Designing a minibinder against an anti-sigma-factor antagonist

The target is an anti-sigma-factor antagonist from Sphaerotilaceae.

Target sequence: MSHVFDLPGELTIFSAAETRTALLAWLGGLPAEPEQPIELDAGQVLDIDGAGVQLLCAFSALMSRQDRAWRLVSPGDTLIQRCRTAGLSAWIDRHAGPAGTEALS

Starting binder sequence: SLEELKEFISSLFSFVAEDVGEENEEIAKDLVTVGAVVAYMEMYRETYEKVKELYKDNPELLKVAEKAYKEFEKAMKKLKEEVKKQ

Every structure and every effect on binding described here is a computational prediction, not a measurement.

Q: The starting binder is our first parent sequence, the design to beat. Its loop residue Leu31 rests against target Gly87. Does p.Leu31Thr improve predicted recognition of the target?

A: No, predicted recognition worsens sharply, and no reliable bound arrangement emerges. Threonine, shorter and more polar, probably cannot cover the backbone that a glycine leaves exposed.

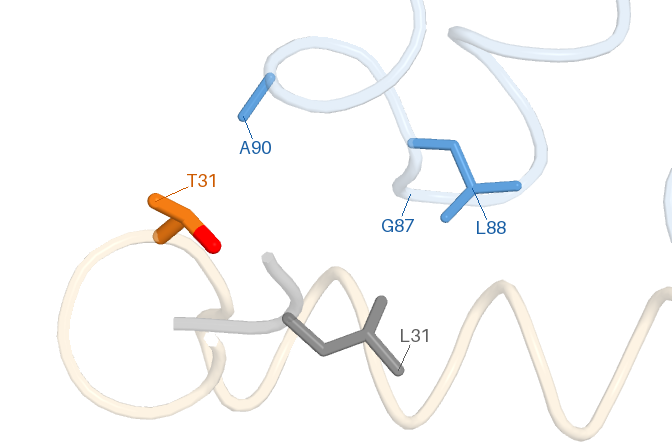
Binder p.Leu31Thr is overlaid on the parent pose, with the old side chain gray, the new one orange, and target Gly87, Leu88 and Ala90 blue. Here and below, any dashes link polar atoms that lie close in one sampled model; the discussion ignores those that don't recur across predictions.

Q: Val51, in binder helix 3, packs against target Ile13. In the model, does p.Val51Pro tighten or loosen the complex?

A: It greatly loosens the modelled complex, leaving the binder's placement uncertain. Proline lacks the amide hydrogen a helix relies on, so it may distort this contact-bearing segment.

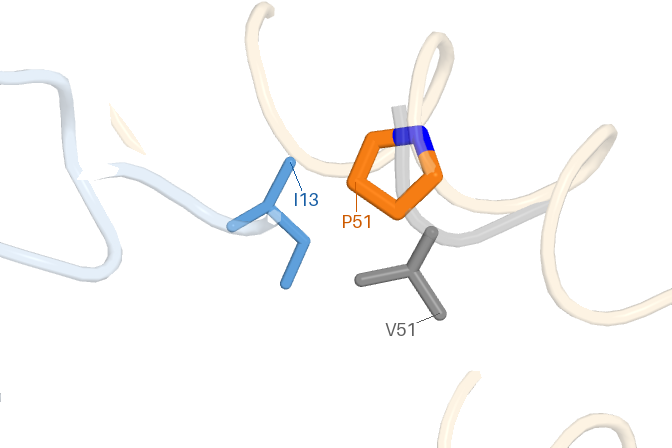
Binder p.Val51Pro is overlaid on the parent pose beside target Ile13.

Q: In binder helix 3, Glu46 grazes target Arg82, while Lys50 touches target Ile13 and forms a salt bridge with Asp49. How should p.Glu46Asp + p.Lys50Met rank against the parent sequence?

A: Far below it in predicted binding, with no dependable pose. Uncharged methionine cannot keep the salt bridge, a plausible cause, though shortening binder residue 46 may contribute.

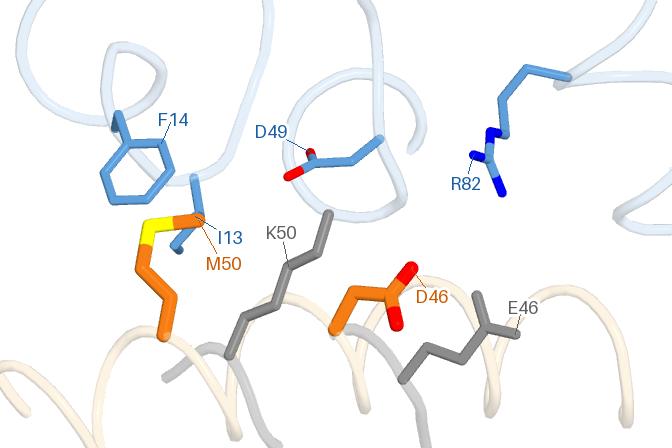
Binder p.Glu46Asp + p.Lys50Met is overlaid on the parent pose near target Ile13, Phe14, Asp49 and Arg82.

Q: Met43, in binder helix 3, nestles against target Gly50, Val53 and Ala86. Could you tell me whether the p.Met43Glu mutant loses or gains affinity?

A: It loses much of its predicted affinity and cannot be placed with confidence. Burying a charge against these nonpolar residues would probably mean shedding water with little compensation.

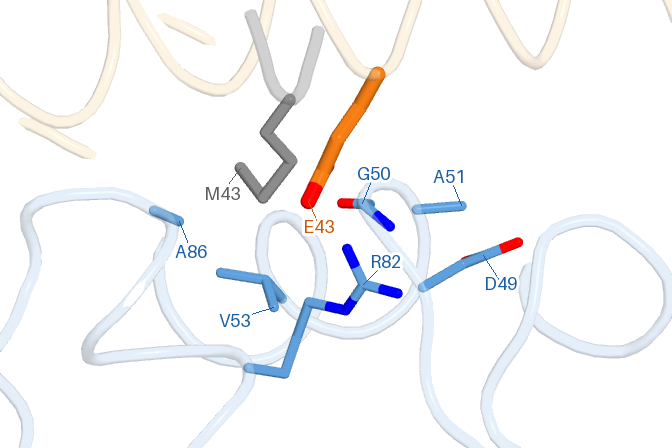
Binder p.Met43Glu is overlaid on the parent pose near target Asp49, Gly50, Val53 and Ala86.

Q: Binder Leu12, in helix 1, touches target Ala51. Binder Tyr40, in helix 3, leans on target Leu88 and shares a backbone-to-backbone hydrogen bond with Ala86. Should we worry that p.Leu12Asp + p.Tyr40Phe might wreck binding?

A: Yes, binding is predicted to worsen severely, and no trustworthy contacts remain to inspect. One change puts charge at a nonpolar contact and the other removes a hydroxyl; this mutant cannot separate their effects.

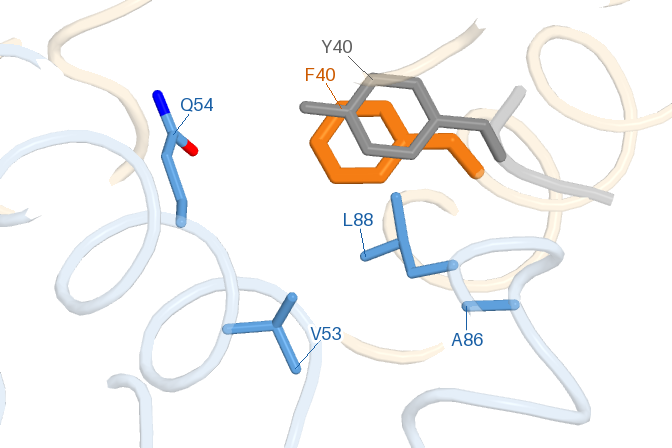
Binder p.Tyr40Phe is shown with target Val53, Gln54, Ala86 and Leu88.

Q: Return to binder Lys50, which meets target Ile13 and pairs with Asp49. Does p.Lys50Glu make a better, worse or equivalent binder?

A: A far worse predicted binder, without a settled pose. Reversing the charge likely turns attraction to target Asp49 into repulsion. Both replacements of this lysine are consistent with a need for positive charge.

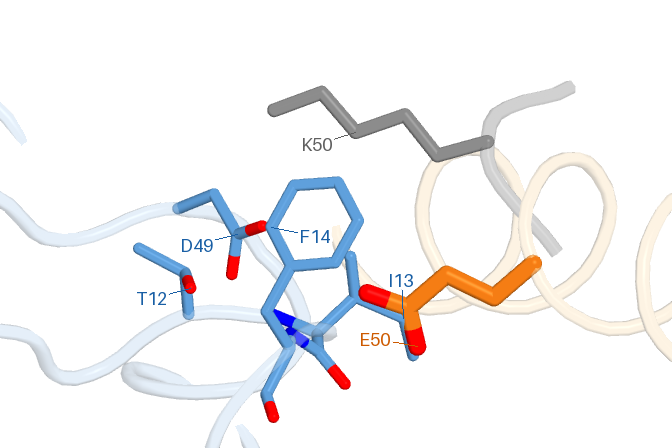
Binder p.Lys50Glu is overlaid on the parent pose near target Ile13, Phe14 and Asp49.

Q: Binder Tyr40 contacts target Leu88 and the backbone of Ala86. Does p.Tyr40Trp confer improved recognition?

A: No, predicted recognition worsens. Tryptophan packs against target Cys57, Ala86 and Leu88, but the backbone hydrogen bond disappears. Binder Ile27 also loses target Leu88, while binder Asn24 gains target Ala61. The larger ring may push the partners out of their close fit.

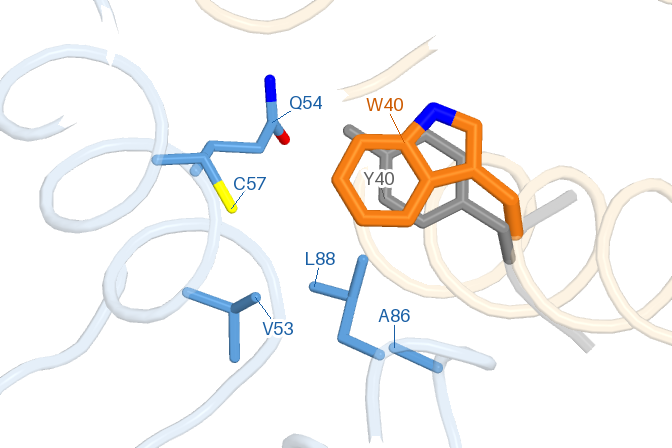
Binder p.Tyr40Trp is shown with target Cys57, Ala86 and Leu88.

Q: Glu26, in binder helix 2, hydrogen-bonds to target Ser60 and His95 and forms a salt bridge with Arg94. Does p.Glu26Asp tighten or loosen the modelled complex?

A: It tightens the modelled complex, and this mutant becomes the parent sequence. Aspartate keeps those interactions, packs against target Ser60, and adds a hydrogen bond to Trp91 and a backbone hydrogen bond with Arg94. Binder Lys50 loses its contact with target Ile13. The same charge on a shorter side chain seems to fit this polar site more closely.

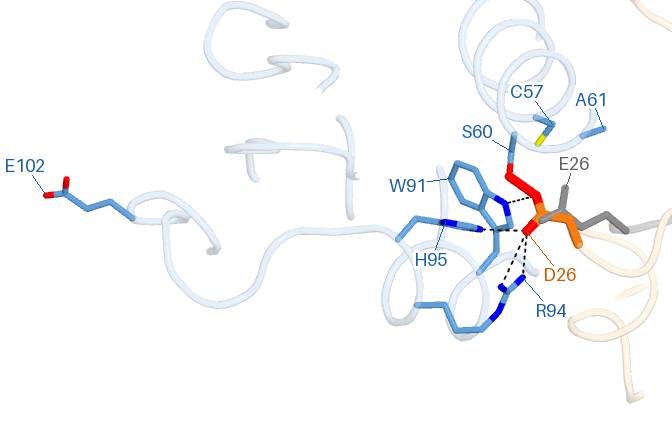
Binder p.Glu26Asp is shown with target Ser60, Trp91, Arg94 and His95.

Q: Along binder helix 3, Tyr44 lies against target Gln54, and Leu54 against target Phe14. Where should p.Tyr44Lys + p.Leu54His rank against the new parent sequence?

A: Far below it in predicted binding, with no convincing pose. Polar histidine may be a poor partner for the target's phenylalanine, but this pair alone cannot tell us which change is responsible.

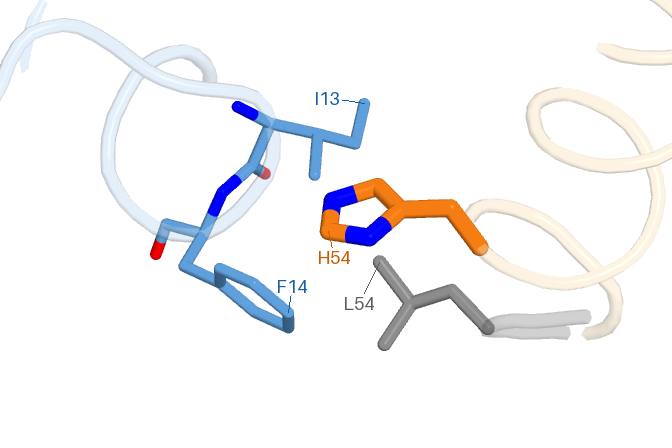
Binder p.Leu54His is overlaid on the parent pose near target Ile13 and Phe14.

Q: Binder Asp26 engages target Ser60, Trp91, Arg94 and His95, while binder Leu31 now only brushes target Gly87 and Leu88. Would you say p.Asp26Asn + p.Leu31Phe loses or gains affinity?

A: It loses predicted affinity. Asn26 holds no steady contact, while Phe31 rests on target Gly87. Binder Tyr40 trades its backbone bond with target Ala86 for packing, binder Leu12 exchanges target Gln54 for Ile13, and binder Met43 reaches target Arg82. Removing the charge plausibly unravels the polar network, although the bulkier loop residue could also shift the fit.

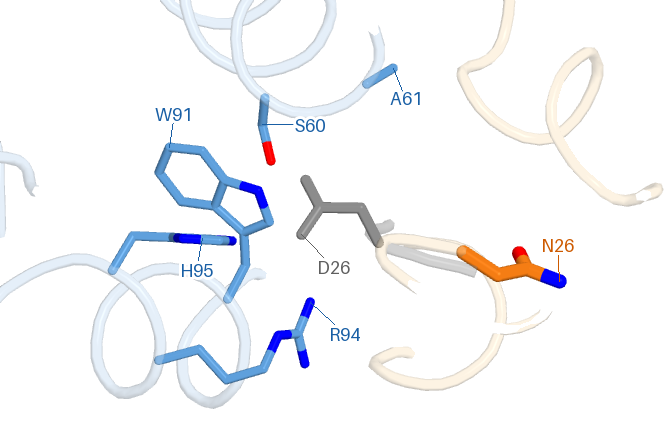
Binder p.Asp26Asn is shown with target Ser60, Trp91, Arg94 and His95.

Q: Phe8, in binder helix 1, covers target Ile13, Ala16 and Ala17. Ala36, in binder helix 3, sits against target Gly87. Is p.Phe8Trp + p.Ala36Ile cause for concern?

A: Yes, predicted binding deteriorates greatly, and the pose becomes uncertain. Both changes add bulk at existing contacts, so either could cause crowding.

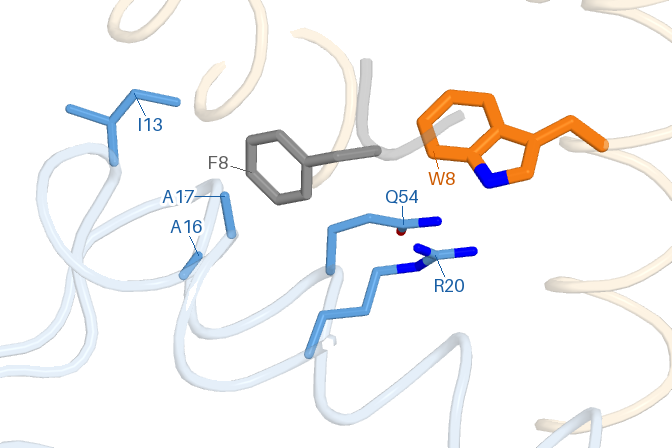
Binder p.Phe8Trp is overlaid on the parent pose near target Ile13, Ala16, Ala17 and Arg20.

Q: Now evaluate p.Ala36Ile alone, at that same contact with target Gly87: better binder, worse binder, or equivalent?

A: A much worse predicted binder, again lacking a reliable pose. The gap probably admits a methyl group but not a branched side chain. This change suffices to explain the previous loss, leaving the effect of tryptophan at binder position 8 unknown.

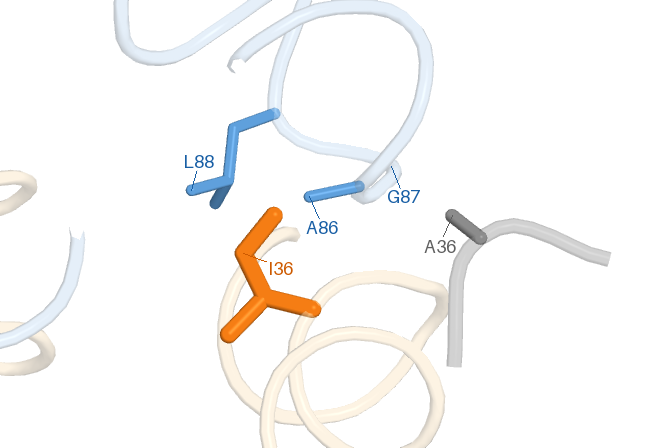
Binder p.Ala36Ile is overlaid on the parent pose near target Ala86, Gly87 and Leu88.

Q: Glu25, at the start of binder helix 2, has no lasting target contact, and binder Tyr44 rests on target Gln54. Does p.Glu25Pro + p.Tyr44Lys improve recognition?

A: Yes, predicted recognition improves, and both changes join the parent sequence. Lys44 hydrogen-bonds to target Gln54, and Pro25 lightly touches target Ala61 and Ser64. Binder Leu12 loses target Gln54, and binder Thr47 loses target Ala51. The new bond may help, or proline may steady the start of the helix; neither is tested alone. Lysine's acceptability here also points suspicion at p.Leu54His in the earlier pair.

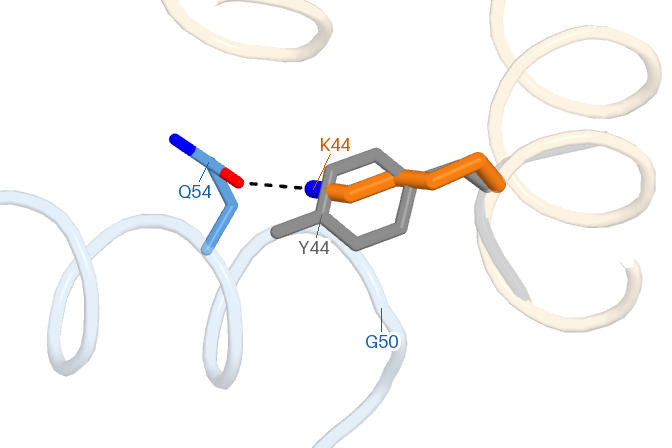
Binder p.Tyr44Lys is shown with target Gly50 and Gln54.

Q: Glu7, in binder helix 1, only just reaches target Arg20. Does p.Glu7Asp tighten or loosen the computed complex?

A: Neither; modelled binding is about the same, and the parent sequence stays. Aspartate makes a similarly glancing contact, suggesting that side-chain length matters little here.

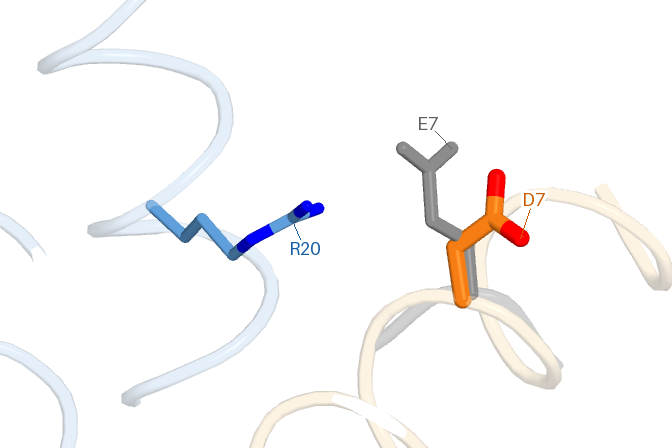
Binder p.Glu7Asp is shown with target Arg20.

Q: Binder Leu12 touches target Ala51, and binder Glu46 now forms a salt bridge with target Arg82. How should p.Leu12Trp + p.Glu46Phe rank against the parent sequence?

A: Far below it in predicted binding, with no credible placement. Tryptophan may overfill the leucine's space, and phenylalanine cannot form the salt bridge. Either or both could be responsible.

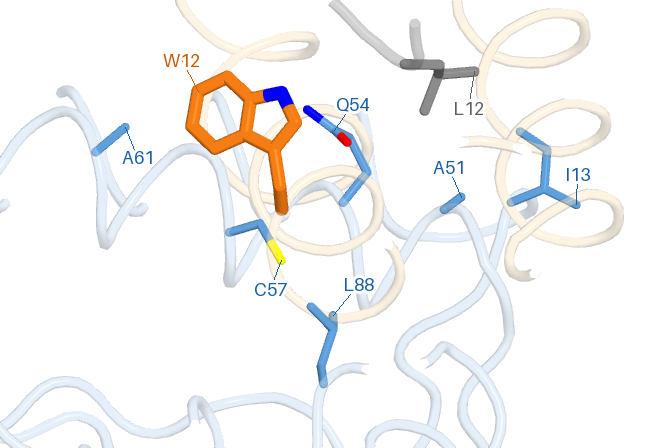
Binder p.Leu12Trp is overlaid on the parent pose near target Ile13, Ala51 and Gln54.

Q: Asp30, in binder helix 2, packs against target Ala90 and Trp91, hydrogen-bonds to the latter's backbone, and pairs with target Arg94. Can you tell me whether p.Asp30Ser loses or gains affinity?

A: It loses predicted affinity. Serine keeps the hydrogen bond and touches target Leu88, but gives up the salt bridge and the original packing. A hydroxyl apparently does only part of the carboxylate's job.

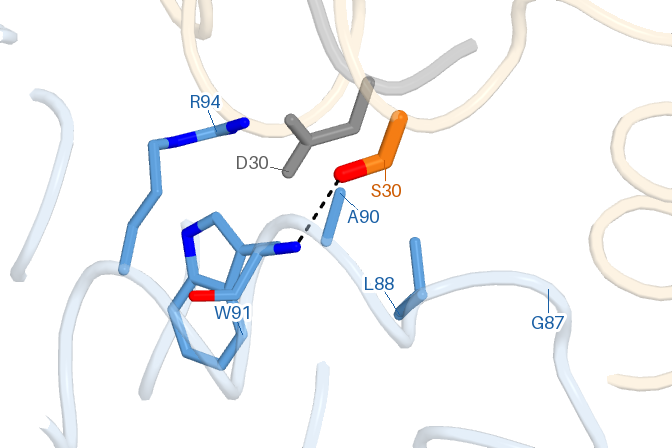
Binder p.Asp30Ser is shown with target Leu88, Ala90, Trp91 and Arg94.

Q: Binder Tyr40 still meets target Leu88 and the backbone of Ala86. Should p.Tyr40Phe on its own worry us?

A: Yes, binding is predicted to worsen drastically, leaving no dependable pose. The contacts do not explain this, since phenylalanine could supply both the ring and the backbone bond. The result does mean that the earlier loss cannot be pinned on p.Leu12Asp.

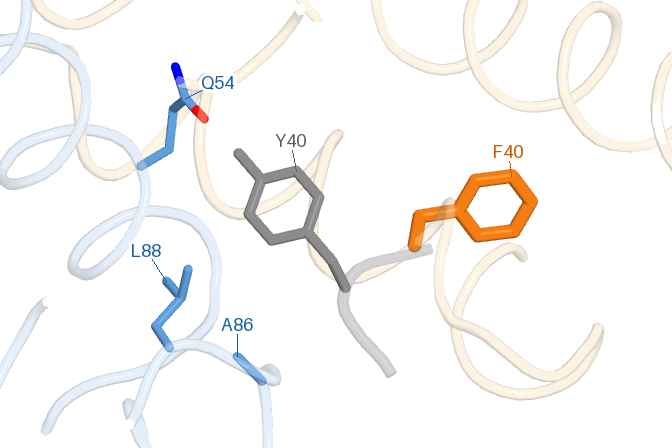
Binder p.Tyr40Phe is overlaid on the parent pose near target Gln54, Ala86 and Leu88.

Q: Binder Glu7 grazes target Arg20, while Ile27, in binder helix 2, fits against target Cys57, Leu88 and Trp91. Evaluate p.Glu7Asp + p.Ile27Leu: better, worse or equivalent?

A: A far worse predicted binder, whose position on the target is unresolved. Because p.Glu7Asp alone is roughly neutral, p.Ile27Leu is the likelier cause. Leucine matches isoleucine in size but branches differently, so this hydrophobic patch probably selects for shape.

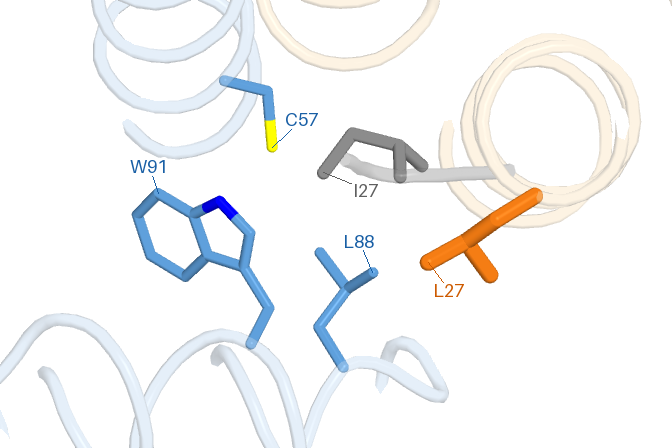
Binder p.Ile27Leu is overlaid on the parent pose near target Cys57, Leu88 and Trp91.

The best design overall carries p.Glu25Pro + p.Glu26Asp + p.Tyr44Lys. It is predicted to bind far better than the starting binder, and its interface is modelled with confidence.

Final binder sequence: SLEELKEFISSLFSFVAEDVGEENPDIAKDLVTVGAVVAYMEMKRETYEKVKELYKDNPELLKVAEKAYKEFEKAMKKLKEEVKKQ

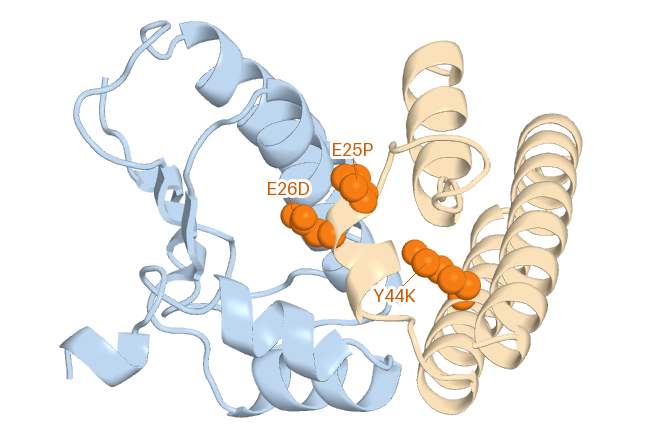
The whole final complex shows the target in pale blue and the binder in pale orange, with side chains that differ from the start as orange spheres.

What, then, does this target want from a binder? The predictions favor closely fitted nonpolar side chains: binder Ile27 against target Cys57, Leu88 and Trp91, and binder Met43 against target Gly50, Val53 and Ala86. Binder Phe8, Leu12 and Leu54 extend that surface over target Ile13, Ala51 and Phe14, respectively, though none is tested alone. At binder position 40, tyrosine is favored over both phenylalanine and tryptophan, and position 36 appears to need a small residue.

Around this core, the predictions favor matched polar partners: short acids at binder positions 26 and 30 for the target's Ser60, Trp91 and Arg94 region, and binder Lys50 opposite target Asp49. The best design also pairs binder Glu46 with target Arg82, and binder Lys44, favored in company with Pro25, with target Gln54.

The predictions argue against negative charge at binder positions 43 and 50, loss of charge at 30 and probably 26, threonine at 31, bulk at 36, and proline at 51 within helix 3. Even conservative changes deserve caution, because a single hydroxyl, and probably a single branch point, can decide whether the modelled complex holds.